# Nanobody mutations against a Thermobacillus DUF4279 protein

A tryptophan in a loop near the target's C terminus stood out in this site, ringed by hydrophobic side chains of the starting nanobody. The target was a DUF4279 domain-containing protein from Thermobacillus, possibly just one domain of it.

Target sequence: MGHAVDHAFFSGDASLIIRGETLDFDEITRSLNVEPARCLRKGGKVSVGGKKVSKDFWMYRVKMRGNDPVGSLMQLLKELEPNIGYIHHLSDSGYDVCLRMYYQSELGQIYFEMPNELQALIAKFKVRLEFSILSWGGAV

Starting nanobody: QLQLVESGGGLVQAGGSLRLSCTASGSADVMGWFRQGPGKEREFVAVIDLVFYEEYYVDSVKGRFTISRDNAKNTLYLQMNSLKSEDTAVYYCAAIKNRRNQLSYWGKGTRVTVSS

Predicted structure:
Amino acid sequence: MGHAVDHAFFSGDASLIIRGETLDFDEITRSLNVEPARCLRKGGKVSVGGKKVSKDFWMYRVKMRGNDPVGSLMQLLKELEPNIGYIHHLSDSGYDVCLRMYYQSELGQIYFEMPNELQALIAKFKVRLEFSILSWGGAV
Amino acid sequence: QLQLVESGGGLVQAGGSLRLSCTASGSADVMGWFRQGPGKEREFVAVIDLVFYEEYYVDSVKGRFTISRDNAKNTLYLQMNSLKSEDTAVYYCAAIKNRRNQLSYWGKGTRVTVSS
């Protein structure tokens, strides 16, 4: 346990998300050698809220285990690293490629550390990072 | 300010279904359901993020509960099927109106009792 991650998080995942006008879902799945959690064509609905995606959408996610967001991101990146060249190819071809950290907490203040190994690995991917860390701990 | 009013709770037999509703006084970026069972801490049940188009469920309800939203009515739903006695709780609707200014808003709750 080399990281000072406390038990603040109850849900979340780390994801690779690819968006584009026309995605070949089978090629992406095969090239990355992972099974996507979600694939949607332009015009498809992501949720029952009725909003339609504006581009094709491919996502692979690693669910957080044991309140360990750093571990889930590390696992995601290590699984993708063997095919990082394909990820670079997608970015270079104009597709929107991002890593998303989406975590939820019941606490009002949230703490975690990002160790050097993780930072170095993230940098190799050369993609946009998104953070959405939701705190439900403050009542209004 | 955002006001959230839950309804649809009640007494139901195990294996039955209920649909909870939450009417919001305005829009929100993220909405969800939390529950508190007798003698337990409040726990996450399901969340829908309307900006990132994501749904999340606690493992114990996955496949049985469905979160949804009526985009015309600012109303959040929780369809609860195959109910079990451990689903007995007060269910709270909650929302984050604007994730850039992250304040959470909570309803007063609606009681669900599942009898065996």

Besides that tryptophan, Trp136, the target offered strands bearing Tyr102, Leu134 and the basic Arg38, Arg61 and Arg100, and a loop from Val46 to Val53. All structures here were computed, and every binding outcome was predicted from them, not measured.

Design 1. The mutation p.Glu54Met was predicted to strengthen binding greatly. The binder's Glu54 had formed salt bridges with target Arg38, Arg61 and Arg100, whereas methionine lay against target Met59 and Tyr102. Binder Phe52 also gained a backbone hydrogen bond to target Arg100. Burying a carboxylate may have cost more than its salt bridges repaid. This design became the baseline.

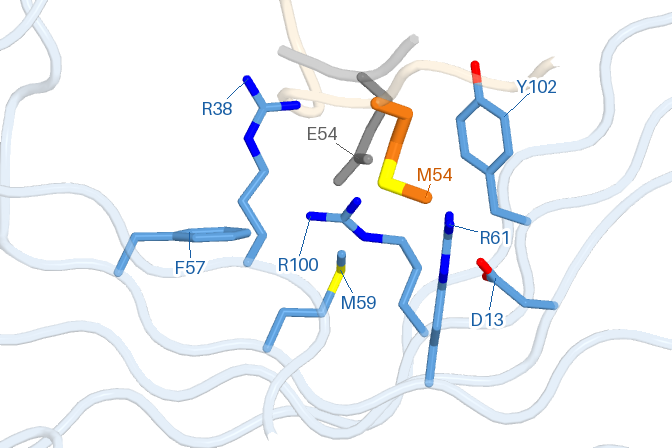
The p.Glu54Met site, with the old side chain gray, the new one orange, and target residues including Arg38, Met59, Arg61, Arg100 and Tyr102 blue. Each close-up shows one of several predicted models, with close polar atoms joined by dashes; a bond that most other predictions lack is treated as absent in the text.

Design 2. In the model, p.Phe52Asp seemed to leave affinity intact. The binder's ring had rested on target Arg100, Tyr102 and Ser132. Aspartate kept the backbone hydrogen bond to Arg100 and the Tyr102 contact, and its new hydrogen bond to Ser132 perhaps offset the lost packing. The baseline stood.

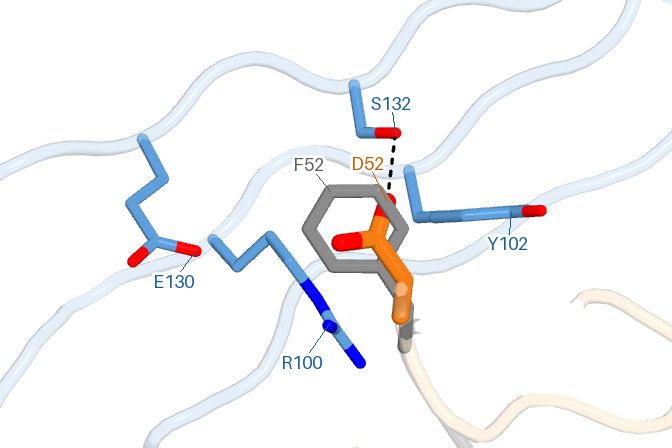
The p.Phe52Asp site with target Arg100, Tyr102, Glu130 and Ser132.

Design 3. Against the baseline, the p.Met54Gly variant was predicted to bind far more weakly. Glycine gave up the packing on target Met59 and Tyr102 and only grazed Val46. This suggested that methionine contributed more than an absence of charge, although glycine may also have loosened the backbone. Met54 stayed.

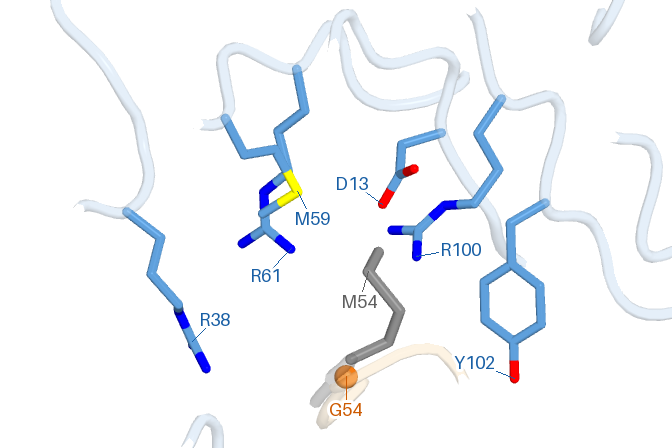
The p.Met54Gly site with target Arg38, Met59, Arg61 and Tyr102.

Design 4. The computed binding verdict on p.Phe52Val was steady. Valine no longer reached target Ser132, but it still touched Arg100 and Tyr102 and kept the backbone hydrogen bond to Arg100. An aromatic ring appeared unnecessary here. The baseline was unchanged.

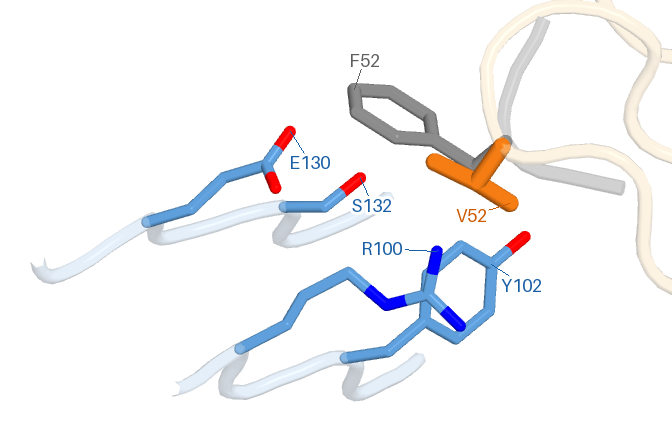
The p.Phe52Val site with target Arg100, Tyr102 and Ser132.

Design 5. With p.Tyr56Thr, predicted binding was essentially unaffected. The binder's tyrosine had contacted target Gly12, Asp13 and Tyr102 and hydrogen-bonded to Asp13, while threonine merely brushed Ser11 and Arg61. The contacts did not explain why this loss cost so little. Tyr56 was retained.

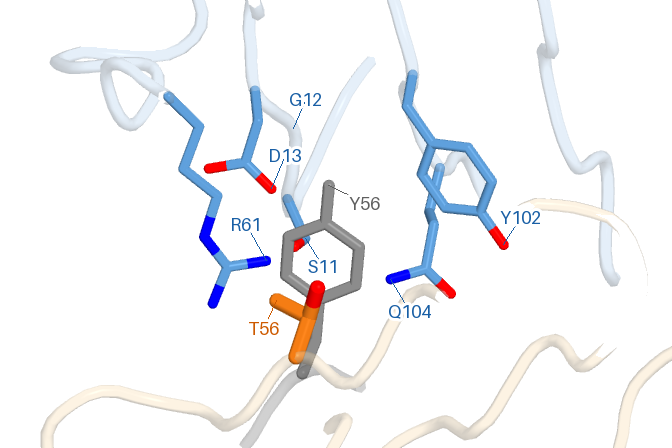
The p.Tyr56Thr site with target Ser11, Gly12, Asp13, Arg61 and Tyr102.

Design 6. The mutation p.Phe52Tyr weakened modelled binding. Tyrosine hydrogen-bonded to target Glu130 and lay against Ile17 and Arg100, leaving Tyr102 and Ser132 and losing the backbone hydrogen bond to Arg100. Satisfying the added hydroxyl may have drawn the residue out of place. The mutation was dropped.

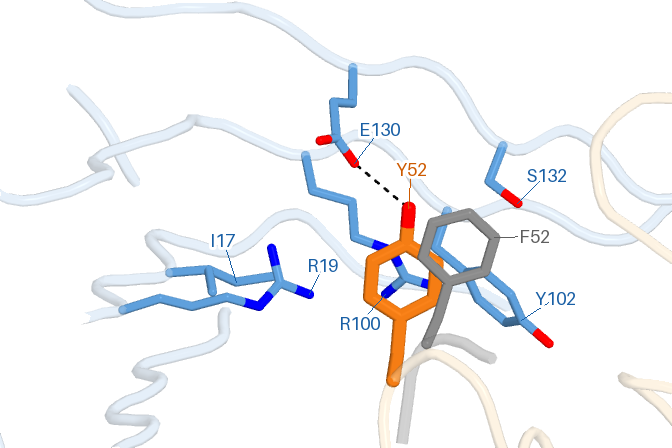
The p.Phe52Tyr site with target Ile17, Arg100, Tyr102 and Glu130.

Design 7. The mutation p.Val30Tyr seemed to diminish predicted affinity. The binder's valine had sat against target Leu134 and Trp136. Tyrosine kept Leu134 but traded Trp136 for Tyr102 and a hydrogen bond to Ser132. Binder Asp49 switched from target Tyr102 to a salt bridge with Arg100, and binder Phe52 lost its backbone hydrogen bond, so the larger ring probably displaced its neighbours. Val30 stayed.

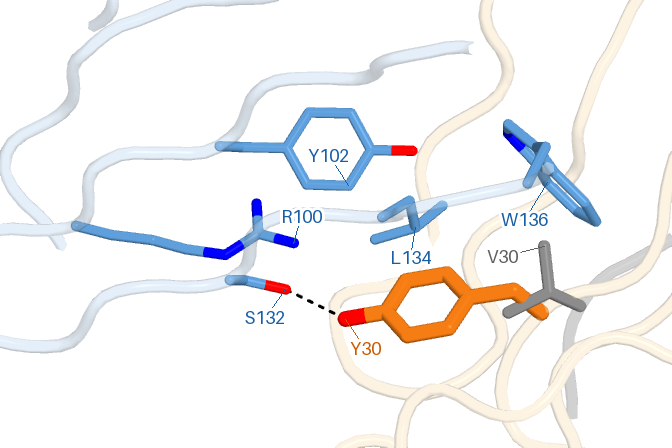
The p.Val30Tyr site with target Tyr102, Ser132, Leu134 and Trp136.

Design 8. Compared with the baseline, the p.Asp49Phe variant was computed to bind more weakly. Phenylalanine still touched target Tyr102 and added Leu134, but could not replace the aspartate's hydrogen bond to Tyr102. The backbone bond from binder Phe52 to target Arg100 disappeared again. Extra hydrophobic contact apparently did not repay these polar losses, and Asp49 was kept.

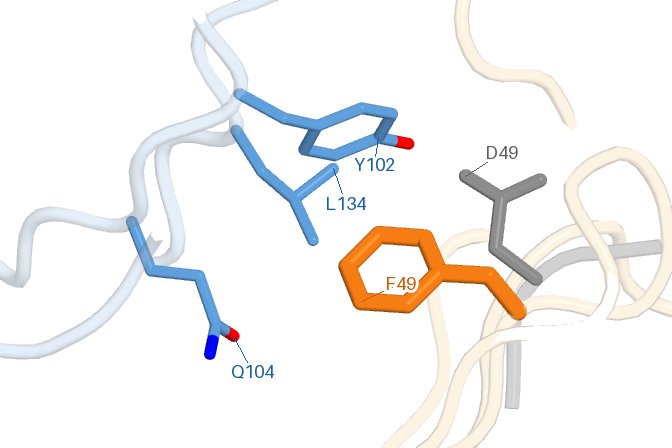
The p.Asp49Phe site with target Tyr102, Gln104 and Leu134.

Design 9. For p.Ser104Gln, the verdict was that predicted binding worsened. The binder's serine had hydrogen-bonded to the target backbone at Trp136 and Ala139. Glutamine stayed against Trp136 but bonded to the backbone of Ser135 instead. A short hydroxyl side chain seemed the better match for this loop, and the baseline stood.

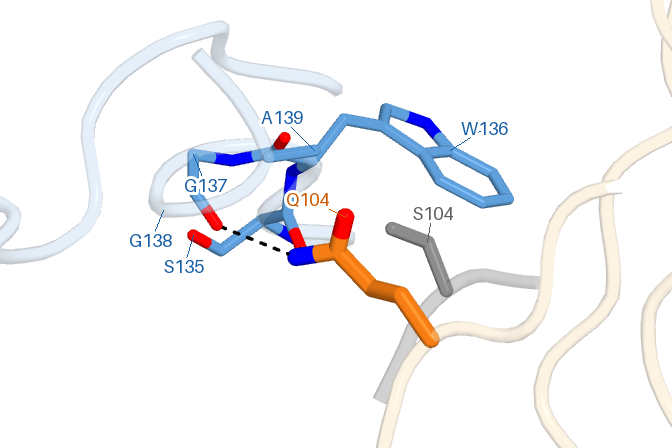
The p.Ser104Gln site with target Ser135, Trp136 and Ala139.

Design 10. As for p.Ala95Trp, modelled binding was about the same. Alanine and tryptophan alike made only glancing contact with target Trp136, so the added bulk apparently found nothing new to cover. Elsewhere, contacts with the target's Val46 to Val53 loop were both gained and lost. The mutation was not carried forward.

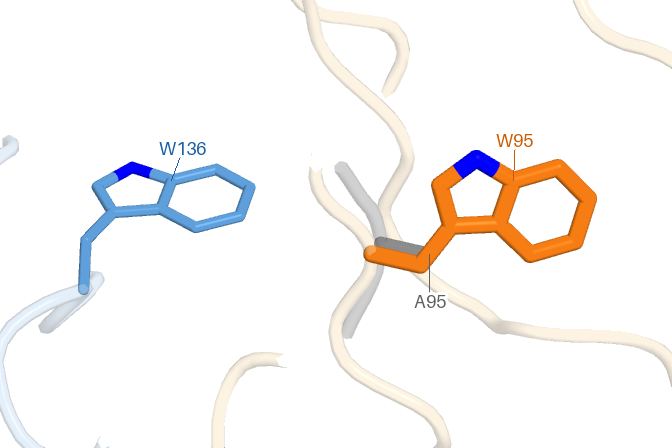
The p.Ala95Trp site with target Trp136.

Design 11. The mutation p.Leu50Asp strengthened predicted binding. Leucine had simply leaned on target Ser47, whereas aspartate hydrogen-bonded to it. Binder Ile48 and Tyr53 gained contacts with target Val46 and Lys51, respectively, although some others lapsed, including that of binder Met54 with target Met59. A carboxylate plausibly suited this serine- and lysine-bearing loop better than a hydrocarbon did. This design, carrying p.Leu50Asp/p.Glu54Met, became the baseline.

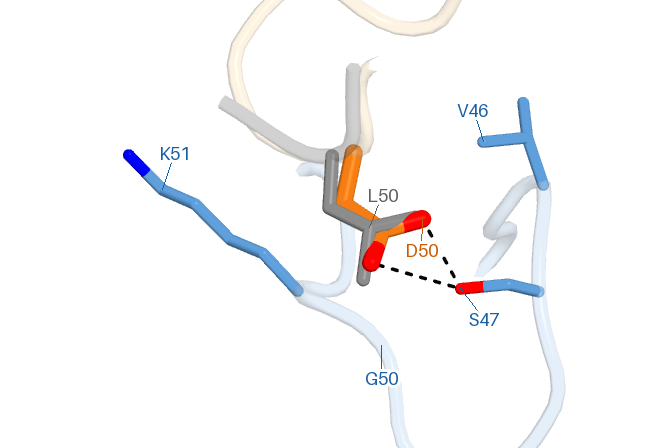
The p.Leu50Asp site with target Val46, Ser47, Gly50 and Lys51.

Design 12. In the model, p.Gly32Ile seemed to diminish affinity sharply. Isoleucine pressed against target Trp136, which glycine had scarcely reached. However, binder Val30 lost target Leu134, and binder Phe34 and Phe44 both lost target Phe10. The branched side chain may have wedged the surrounding hydrophobic surfaces apart. Gly32 stayed.

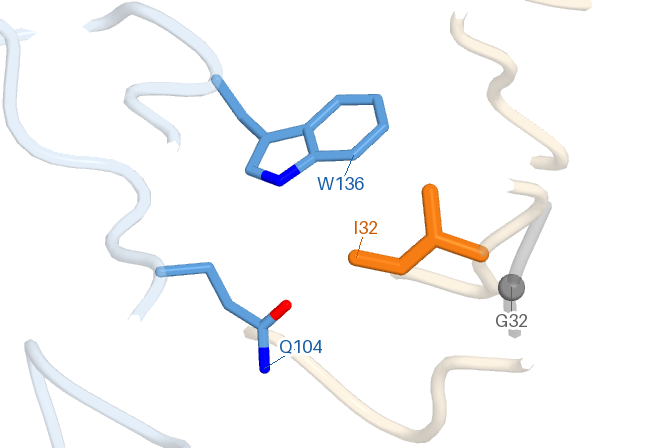
The p.Gly32Ile site with target Gln104 and Trp136.

Design 13. The p.Asp50Gly variant was predicted to bind more weakly than the baseline. The hydrogen bond to target Ser47 vanished, and glycine held no lasting contact with the target. Binder Ile48 also came away from target Val46. This supported the idea that Asp50 helped secure the loop, and it was retained.

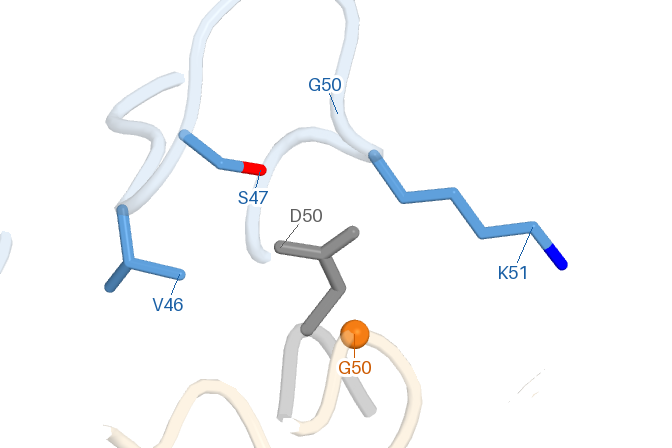
The p.Asp50Gly site with target Val46, Ser47, Gly50 and Lys51.

Design 14. The verdict on p.Tyr53Gln was worse computed binding. Glutamine preserved the backbone hydrogen bond to target Arg38 and the contacts with Val53 and Phe57, and it added Val46. It lost the tyrosine's packing against Leu40, Lys51 and Lys52, along with a hydrogen bond to the Lys52 backbone. The broad ring and its hydroxyl probably filled this space better. The baseline stood.

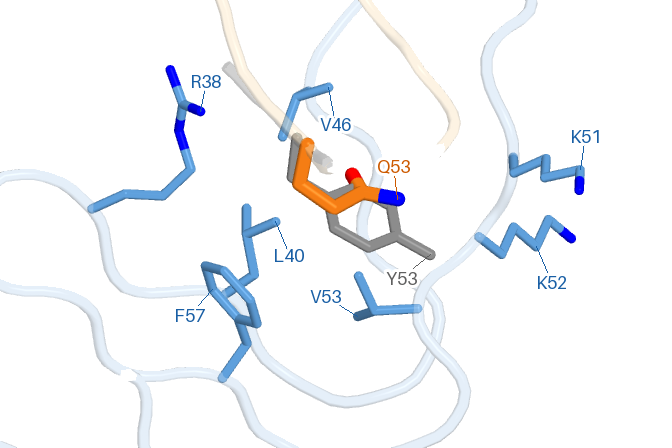
The p.Tyr53Gln site with target Arg38, Leu40, Lys51, Lys52, Val53 and Phe57.

Design 15. With p.Phe52Met, predicted binding was little affected. Like valine, methionine let go of target Ser132 while keeping the Arg100 and Tyr102 contacts and the backbone hydrogen bond to Arg100. That bond and the Tyr102 contact were common to every residue tolerated here, and tyrosine had lacked both. Phe52 remained.

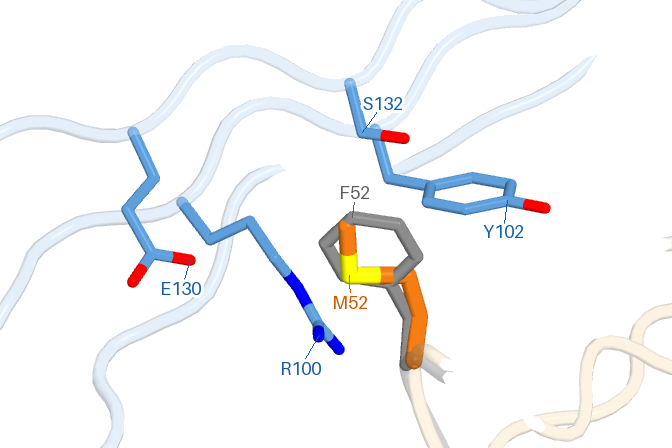
The p.Phe52Met site with target Arg100, Tyr102 and Ser132.

The best overall was design 11, p.Leu50Asp/p.Glu54Met. It was predicted to bind far better than the starting nanobody, with moderate confidence in its modelled interface.

Final nanobody: QLQLVESGGGLVQAGGSLRLSCTASGSADVMGWFRQGPGKEREFVAVIDDVFYMEYYVDSVKGRFTISRDNAKNTLYLQMNSLKSEDTAVYYCAAIKNRRNQLSYWGKGTRVTVSS

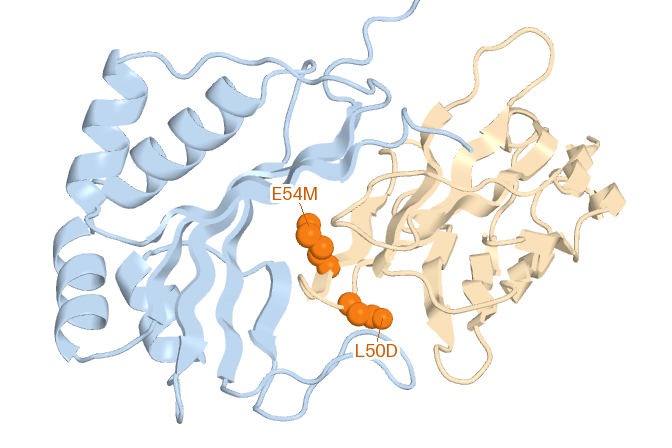
The whole final complex, with the target pale blue, the binder pale orange, and the side chains from p.Leu50Asp/p.Glu54Met as orange spheres.

Against this target, the predictions favored methionine at binder position 54, beside target Tyr102, over either glycine or a glutamate paired with the nearby arginines. Along the target's Val46 to Val53 loop, they favored a hydrogen-bond acceptor at binder position 50 and the ring and hydroxyl of binder Tyr53. Binder Asp49 was preferred to phenylalanine as a partner for target Tyr102. Position 52 accepted aromatic, aliphatic or acidic side chains wherever the backbone bond to target Arg100 and the contact with Tyr102 survived, and positions 56 and 95 each tolerated the one replacement tried.

Around target Trp136, the predictions favored keeping the binder's small Val30, Gly32 and Ser104, alongside the hydrophobic Phe34, Ile96 and Trp106, which were never varied. They argued against added bulk at positions 30, 32, 49 and 104, tyrosine at 52, glutamine at 53, and glycine at 50 or 54.